# A helical minibinder on a peptidyl-prolyl isomerase

## The starting design and its site

The starting design is a 73-residue minibinder set against a peptidyl-prolyl cis-trans isomerase from Phycisphaerae. All structures and outcomes here come from computational prediction, and none has been tested in the laboratory.

Target: MVTKVEPLKYLVMTTSKGPMTMAFYYDMAPNTVHNFVTLAAEGYYNGLNFHRIVPGFVIQGGDPRGDGTGGPGYQIDAEFNERRHDAGVLSMARSQDPDSAGSQFFVCLDYQQTRALDRKYTAFGKVVAGMDAVKAIAAVARNQENDRPTENQLIEKVEVKNVTATDNPYVGLQKELAVK

Starting binder: GLEEIIRLFSQYNEVYKKSKKGYTEELEKERNRLYKMLMKAIKNIDVSKLSTHEQKQLRVIKQLTKDIVKDLQ

Here is the predicted structure of the unmutated complex.
């Protein structure tokens, strides 16, 4: 049986603070996007959390251990590119080794604070709707010594969606990127 | 078990990535060796003994392996 079409994907991540819609830079970070979407499609992120909140900088999650040390047991190479770490941009967490990303990701909150990450972390997508959920997560009480939220910030489920003619977040994303 | 599958996939993926940057017969032979070991380990694992999260990890690895095989065709 031959599959005729592989449409572009986007995600809806439902958190304890509401949903966010994510669209991806397939052209800039194709392997990173493929890894992220595969993890999401297999339910890997369901029930994980945002374990690190740095107000004005990032919210970070996607660690099955929930403490910054976990991942899927394999690593992907960096795909550093020209996309700015603007507010809402998705990027991969990593260790000192640039080629050490796995499952952990972060959402950028403020370019003045995140611009130092440009070309040093793999920007792979952007929150295109639901920044209010991102901001609500970013505003929660946290332990300032380890940036852990005092109440768990859950990734309740992640839905992988196909682009359709009437439901295509890439139209707006592409227009935004062309202006920049 | 799953730890072995994860290790074999990590090694397989690293060799696959190197072979995409510059093909050699040595890299192809090592990739094929790792693939055979990985598929044997996947075939032999008892999924009923895995936690829910471990089952998700296994499914991810199976899918990523399938995608590598498709890319190589």
């Amino acid at each position: 049986m031959v599959t005729k079409v592989e449409p572009l994907k986007y995600l809806v991540m439902t958190t304890s603070k509401g949903p966010m819609t994510m669209a991806f830079y397939y052209d800039m970070a194709p392997n990173t996007v493929h890894n992220f979407v595969t993890l999401a499609a297999e339910g890997y992120y369901n029930g994980l959390n945002f374990h690190r909140i740095v107000p004005g900088f990032v919210i970070q999650g996607g660690d099955p251990r929930g403490d910054g040390t976990g991942g899927p047991g394999y690593q992907i190479d960096a795909e550093f590119n020209e996309r700015r770490h603007d507010a809402g941009v998705l990027s991969m967490a990593r260790s000192q080794d640039p080629d050490s990303a796995g499952s952990q990701f972060f959402v950028c909150l403020d370019y003045q604070q995140t611009r130092a990450l440009d070309r040093k972390y793999t920007a792979f997508g952007k929150v295109v709707a639901g920044m209010d959920a991102v901001k609500a997560i970013a505003a929660v009480a946290r332990n300032q010594e380890n940036d852990r939220p005092t109440e768990n910030q859950l990734i309740e489920k992640v839905e992988v969606k196909n682009v359709t003619a009437t439901d295509n977040p890439y139209v707006g994303l592409q227009k935004e990127l062309a202006v920049k | 078990g799953l730890e072995e599958i994860i290790r074999l996939f990590s090694q397989y993926n690293e060799v696959y990535k190197k072979s995409k940057k510059g093909y050699t017969e040595e890299l192809e032979k090592e990739r094929n060796r790792l693939y055979k070991m990985l598929m044997k380990a996947i075939k032999n694992i008892d999924v009923s003994k895995l936690s829910t999260h471990e089952q998700k990890q296994l499914r991810v690895i199976k899918q990523l392996t399938k995608d590598i095989v498709k890319d190589l065709q």

The binder presents its first and third helices. Helix 1 follows a target loop, placing Ile6 on Gly73, Phe9 on Tyr74, and Lys17 and Lys21 by the acidic Asp77, which Glu14 also approaches.

Helix 3 crosses a target helix and neighbouring loops. Its His53, Lys56 and Gln57 gather around the target's Tyr44, while Arg59 pairs with Glu42 and Val60 touches Leu39, Glu42 and Tyr74. Farther along, the binder's Gln63 and Leu64 rest on Thr38, and its Asp67 hydrogen-bonds to His34.

Each round alters the best design so far, called the template, and is compared with it. Changes always refer to the binder.

## Tyr74 and the loop around Tyr44

Round 1 makes F9W in helix 1, and predicted binding stays about level. Tryptophan lies against the target's Tyr74 as phenylalanine does, and the binder's Ile61 now reaches that ring too. There seems to be room for a larger aromatic group but no clear reward, so Phe9 stays.

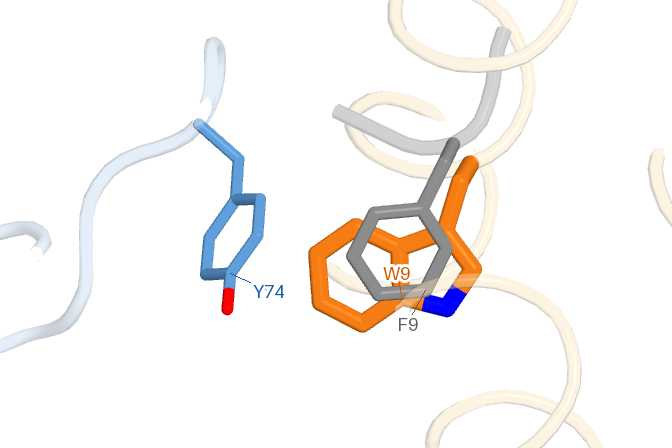
F9W beside Tyr74, with the old side chain in gray, the new one in orange and the target in blue. Each close-up shows one of several predicted models, with close polar atoms joined by dashes; the description keeps to bonds found in a majority of the models.

Round 2 combines F9L with H53F in helix 3, for a large predicted loss. The variant has no reliable placement on the target. In the template, Phe9 meets Tyr74 and His53 sits against Tyr44 and Pro64; since both are replaced, neither change can be singled out.

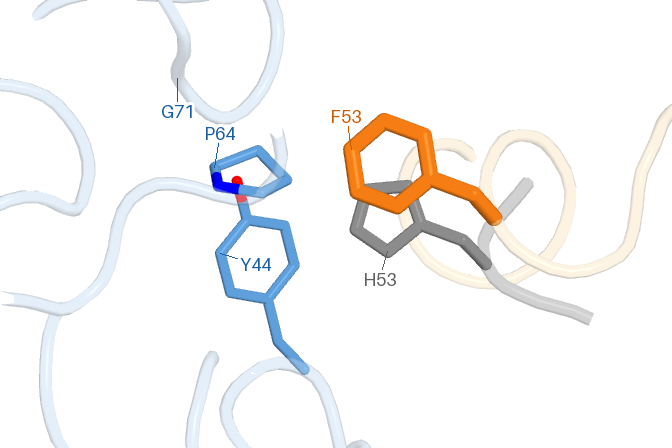
H53F with the target's Tyr44, Pro64 and Gly71.

In round 3, F9L and K56I are predicted to diminish binding sharply. Again no dependable complex emerges. The template's Lys56 hydrogen-bonds to the target backbone at Gly43 and Asn46, which isoleucine's side chain cannot do, although the shared F9L is also a suspect.

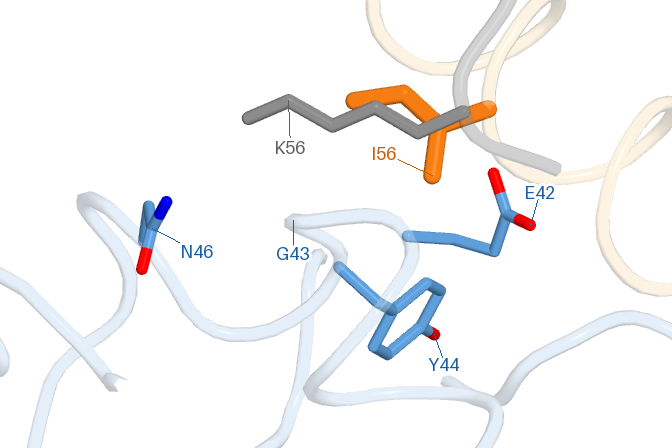
K56I near the target's Gly43, Tyr44 and Asn46.

Round 4 tries K56R alone, which is predicted to boost binding and enters the template. Arginine keeps the same backbone hydrogen bonds and still lies against Gly43 and Tyr44. The partners are unchanged, but its broad guanidinium group may meet the loop's carbonyl oxygens with better geometry.

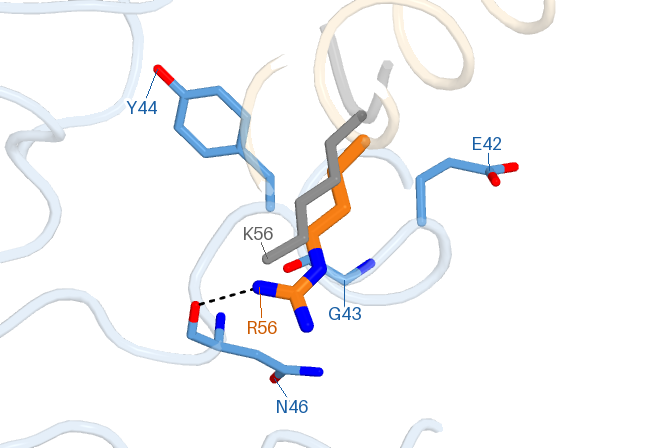
K56R near the target's Glu42, Gly43, Tyr44 and Asn46.

Round 5 pairs the reversal R56K with Q57M, and the result is a predicted loss. Lysine holds Gly43 but lets go of Asn46 and Tyr44. Methionine stays on Tyr44 and trades glutamine's hydrogen bond to the Pro72 backbone for nonpolar contact. The binder's His53 also leaves Pro64, and its Val60 leaves Tyr74. The reversal alone might account for the outcome, leaving methionine's effect uncertain.

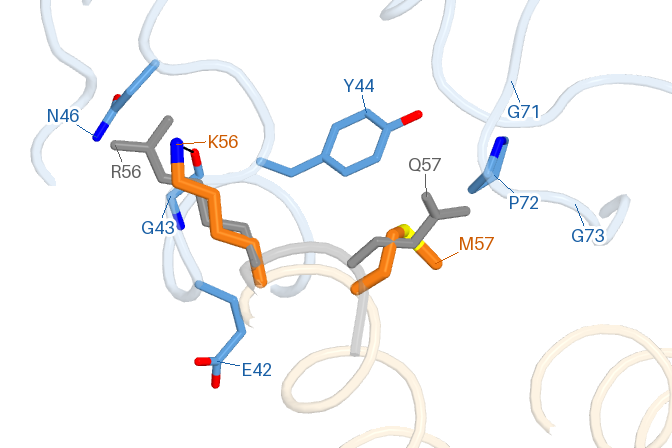
R56K and Q57M with the target's Gly43, Tyr44, Asn46 and Pro72.

## The periphery, Asp77 and Glu42

Round 6 introduces L2I in helix 1 and S51T in a loop, giving a predicted gain, and both are carried forward. Neither position holds a steady contact with the target before or after, so the contacts do not explain the result.

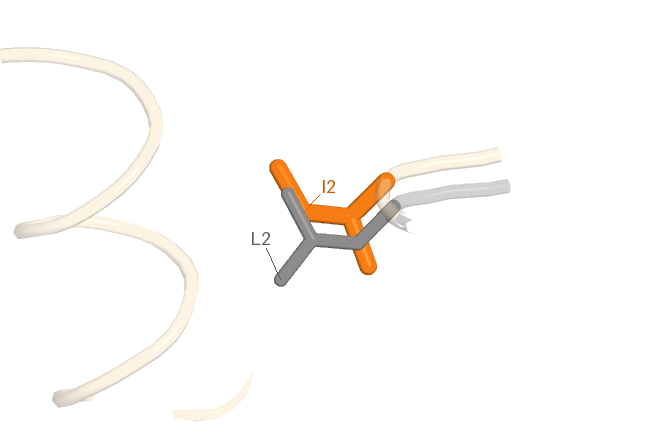
L2I, with no target residue near enough to be drawn.

K17Q and K21G, in round 7, are predicted to diminish binding. Both template lysines form salt bridges with the target's Asp77. Gln17 keeps a hydrogen bond to the Gln75 backbone and adds one to that of Asp77, but it is uncharged, and Gly21 loses contact altogether. Removing positive charge is a plausible cause, though glycine may also destabilize the helix.

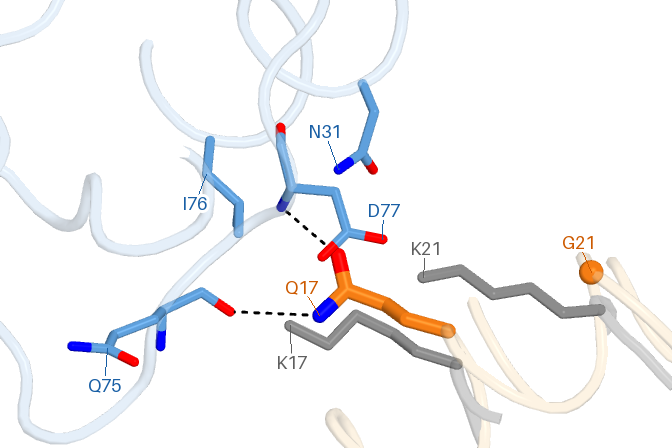
K17Q and K21G with the target's Gln75, Ile76 and Asp77.

A large predicted loss follows Y16H and R59T in round 8. Tyr16 only grazes the target's Met1, and histidine makes no lasting contact. Arg59 forms a salt bridge with Glu42 and hydrogen-bonds to its backbone, whereas the short threonine hardly reaches it. The binder's Ser10 and Val60 also lose their holds on Gly73 and Tyr74, respectively. R59T is the likelier cause, though it is not tested alone.

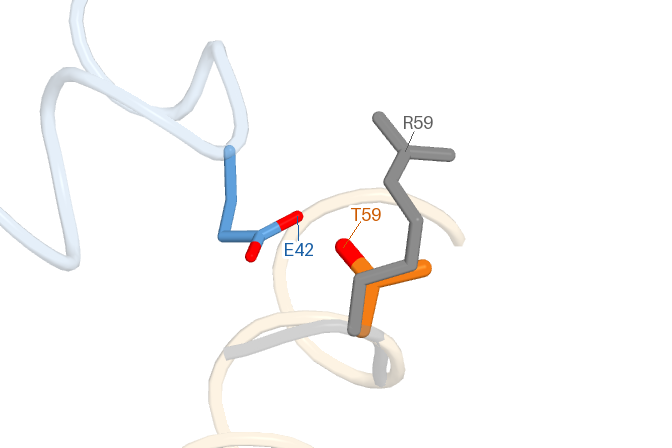
R59T opposite the target's Glu42.

## Along the loop from Pro72 to Asp77

Round 9 brings S10A and Q57L, which together are predicted to boost binding and join the template. Position 10 exchanges a hydrogen bond to the target's Gly73 backbone for a methyl group against Tyr74. Leu57 keeps glutamine's contact with Tyr44 and also rests on Pro72. Both changes put hydrocarbon against rings, which probably suits this surface, but their shares cannot be separated.

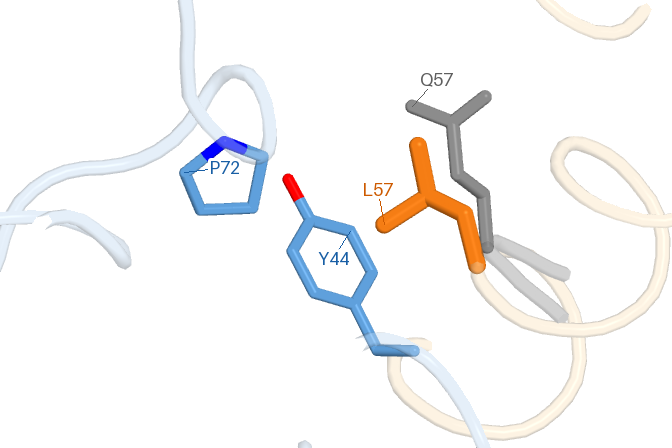
Q57L with the target's Tyr44 and Pro72.

With N13S and H53F, round 10 leaves predicted binding essentially unchanged, and neither is kept. Serine gives up Asn13's hydrogen bond to the target's Gln75 backbone and only brushes Tyr74. Phe53 covers Tyr44 and Pro64 as histidine does. Its tolerance here shifts suspicion for round 2 toward F9L.

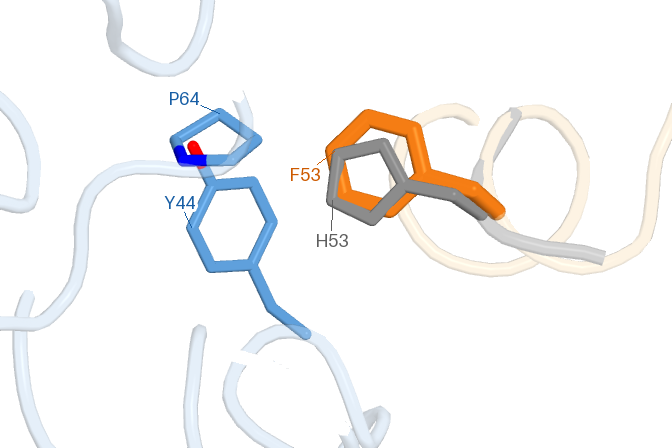
H53F with the target's Tyr44 and Pro64.

Round 11 makes K17R and D67S, with no clear predicted gain or loss, so the template stands. Arg17 retains the links to the target's Asp77 and Gln75 while extending to Ile76 and the Asp99 backbone, and Lys21 gains a salt bridge with Asp99. In helix 3, Ser67 hydrogen-bonds to His34 as aspartate does. A wider spread of contacts need not mean tighter predicted binding.

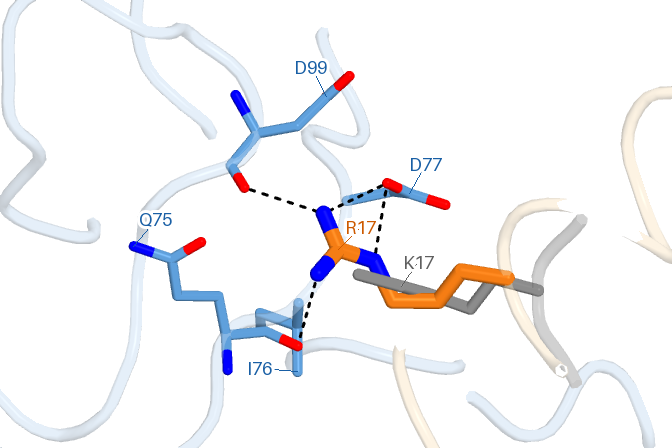
K17R with the target's Gln75, Ile76, Asp77 and Asp99.

In round 12, F9L with L57V is predicted to diminish binding greatly. Leu9 still touches the target's Tyr74, and Val57 still touches Tyr44 and Pro72. However, the binder's Ala10 leaves Tyr74, and Asn13 and Lys17 lose the Gln75 backbone. New contacts, from Lys17 to Asp99, Val60 to Thr38 and Ile61 to Tyr74, apparently do not compensate. The smaller side chains may let helix 1 shift. Every variant with Leu9 fares poorly, although each carries another change.

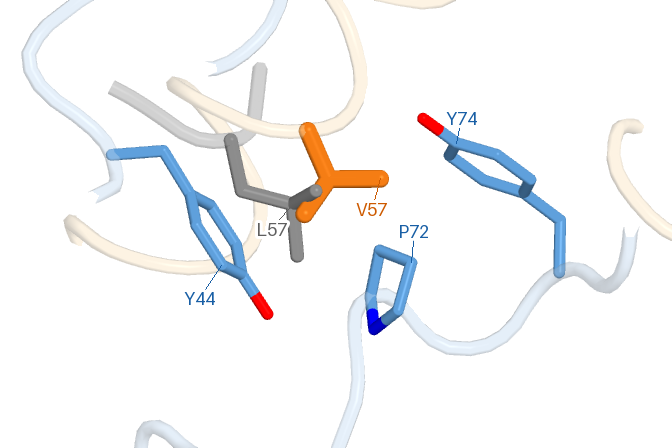
L57V with the target's Tyr44, Pro72 and Tyr74.

## The helical face from His34 to Glu42

Round 13 tests I6M and L64N and incurs a heavy predicted loss. Ile6 sits on the target's Gly73, whereas methionine only skims it and Pro72. In helix 3, asparagine replaces leucine's nonpolar contact with Thr38 and Tyr74 by a hydrogen bond to Tyr74, and the binder's Ala10 loses that ring. The polar bond seems a poor substitute for close packing, though either change could be responsible.

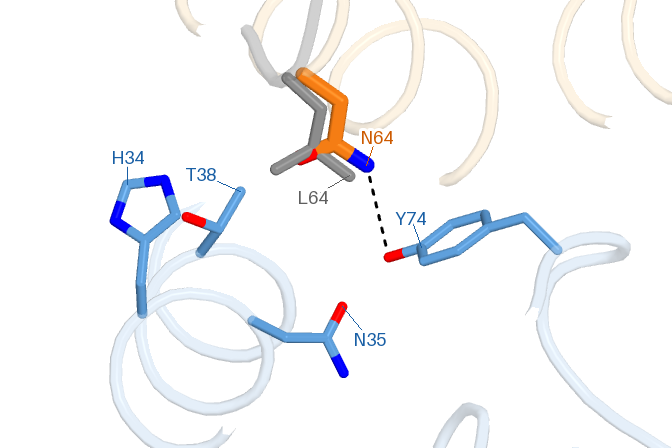
L64N with the target's His34, Asn35, Thr38 and Tyr74.

L57M and R59W, in round 14, are predicted to diminish binding severely. No trustworthy arrangement is found, so the new contacts are unknown. Methionine might preserve Leu57's hold on the target's Tyr44 and Pro72, but tryptophan cannot reproduce Arg59's salt bridge with Glu42. As in round 8, the loss of that charge is a reasonable suspect.

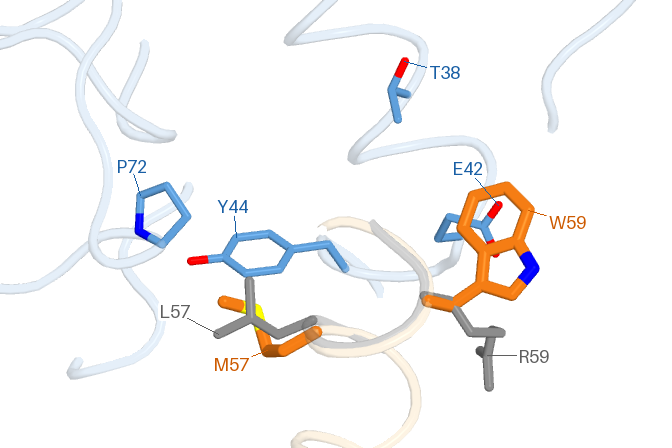
R59W and L57M laid onto the template's pose, with the target's Thr38, Glu42, Tyr44 and Pro72.

Round 15 combines L64F and D67R, for a predicted loss. Phenylalanine keeps the target's Thr38 and Tyr74 and spreads onto His34 and Asn35. Arg67 lies against His34 but hydrogen-bonds to Asn31 instead. The binder's Val60 gains Thr38, and its Gln63 bonds to Glu42. These additions do not explain the decline, though the bulkier residues may crowd the site.

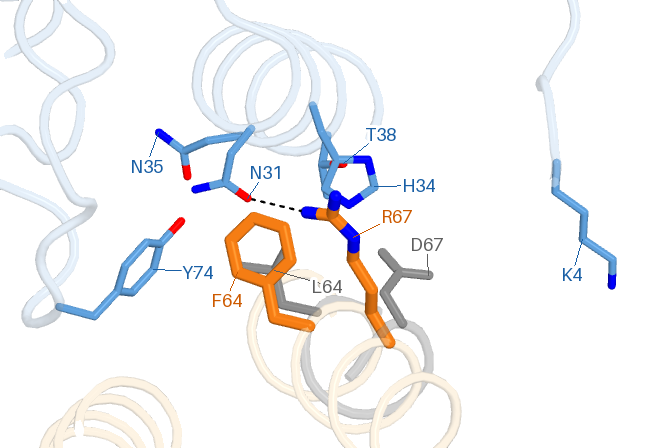
L64F and D67R with the target's Asn31, His34, Asn35, Thr38 and Tyr74.

When round 16 pairs R56M with L64F, the predicted loss is large. Phe64 makes the same broadened contacts as before. Met56 touches only the target's Gly43, giving up Tyr44 and the backbone hydrogen bonds. This fits a need for a long hydrogen-bond donor at position 56, although L64F may contribute.

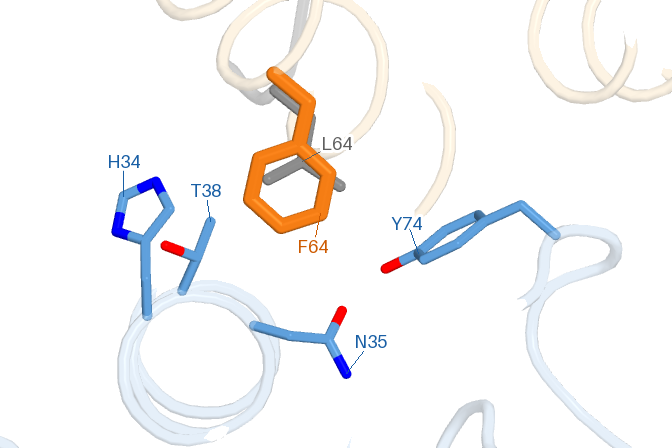
L64F with the target's His34, Asn35, Thr38 and Tyr74.

## The rim and the centre

Round 17 reverses a charge in helix 1 with K20E, which has little effect on predicted binding and is not adopted. Neither side chain engages the target steadily, which probably explains the indifference.

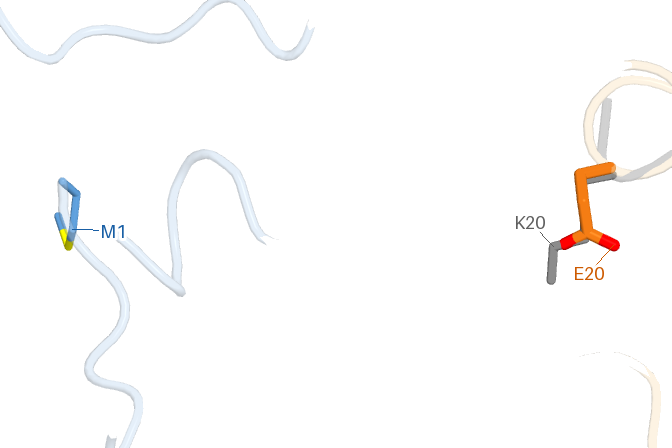
K20E with the target's Met1.

Round 18 makes V60W in helix 3, a change predicted to diminish binding drastically. The variant finds no convincing position on the target. Valine fits among the target's Leu39, Glu42 and Tyr74, and an indole ring is probably too large for that space.

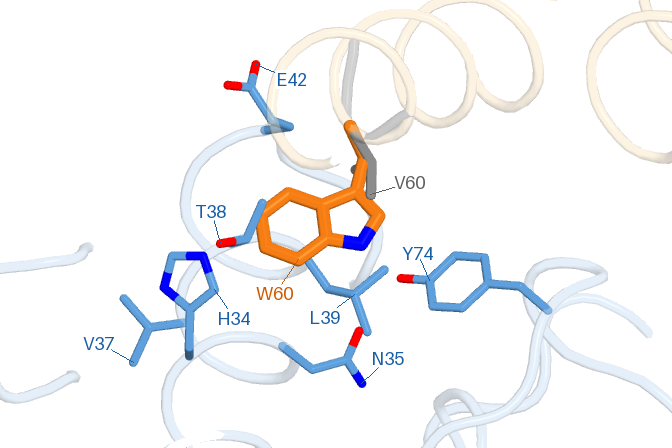
V60W laid onto the template's pose, with target residues including Thr38, Leu39, Glu42 and Tyr74.

## The assembled interface

The best design overall is the template from round 9, carrying L2I, S10A, S51T, K56R and Q57L. It shows a large predicted gain over the start, and its interface is modelled with confidence.

Final binder: GIEEIIRLFAQYNEVYKKSKKGYTEELEKERNRLYKMLMKAIKNIDVSKLTTHEQRLLRVIKQLTKDIVKDLQ

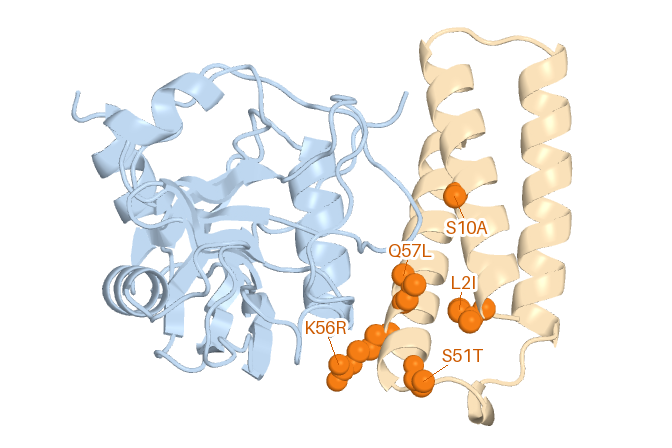
The whole final complex, with the target in pale blue, the binder in pale orange and side chains that differ from the start as orange spheres.

## What the target asks of a binder

The predictions favor a closely fitted nonpolar centre. Around the target's Tyr74, this means an aromatic ring at binder position 9, a compact valine at 60 and leucine at 64, with Ile6 on neighbouring Gly73. Ala10 and Leu57, supported as a pair, extend the packing across Tyr74, Tyr44 and Pro72.

Around that centre, they favor long, positively charged side chains: Arg56 for the backbone of the target's Gly43 and Asn46, Arg59 for Glu42, and basic residues at 17 and 21 for Asp77. Binder positions 13, 20, 53 and 67 appear more forgiving, at least of Ser13, Glu20, Phe53 and Ser67.

The clearest thing to avoid is tryptophan-sized bulk at position 60. Paired changes also argue, less directly, against leucine at 9, asparagine or phenylalanine at 64, nonpolar residues at 56, and removing the charges that face the target's Glu42 and Asp77.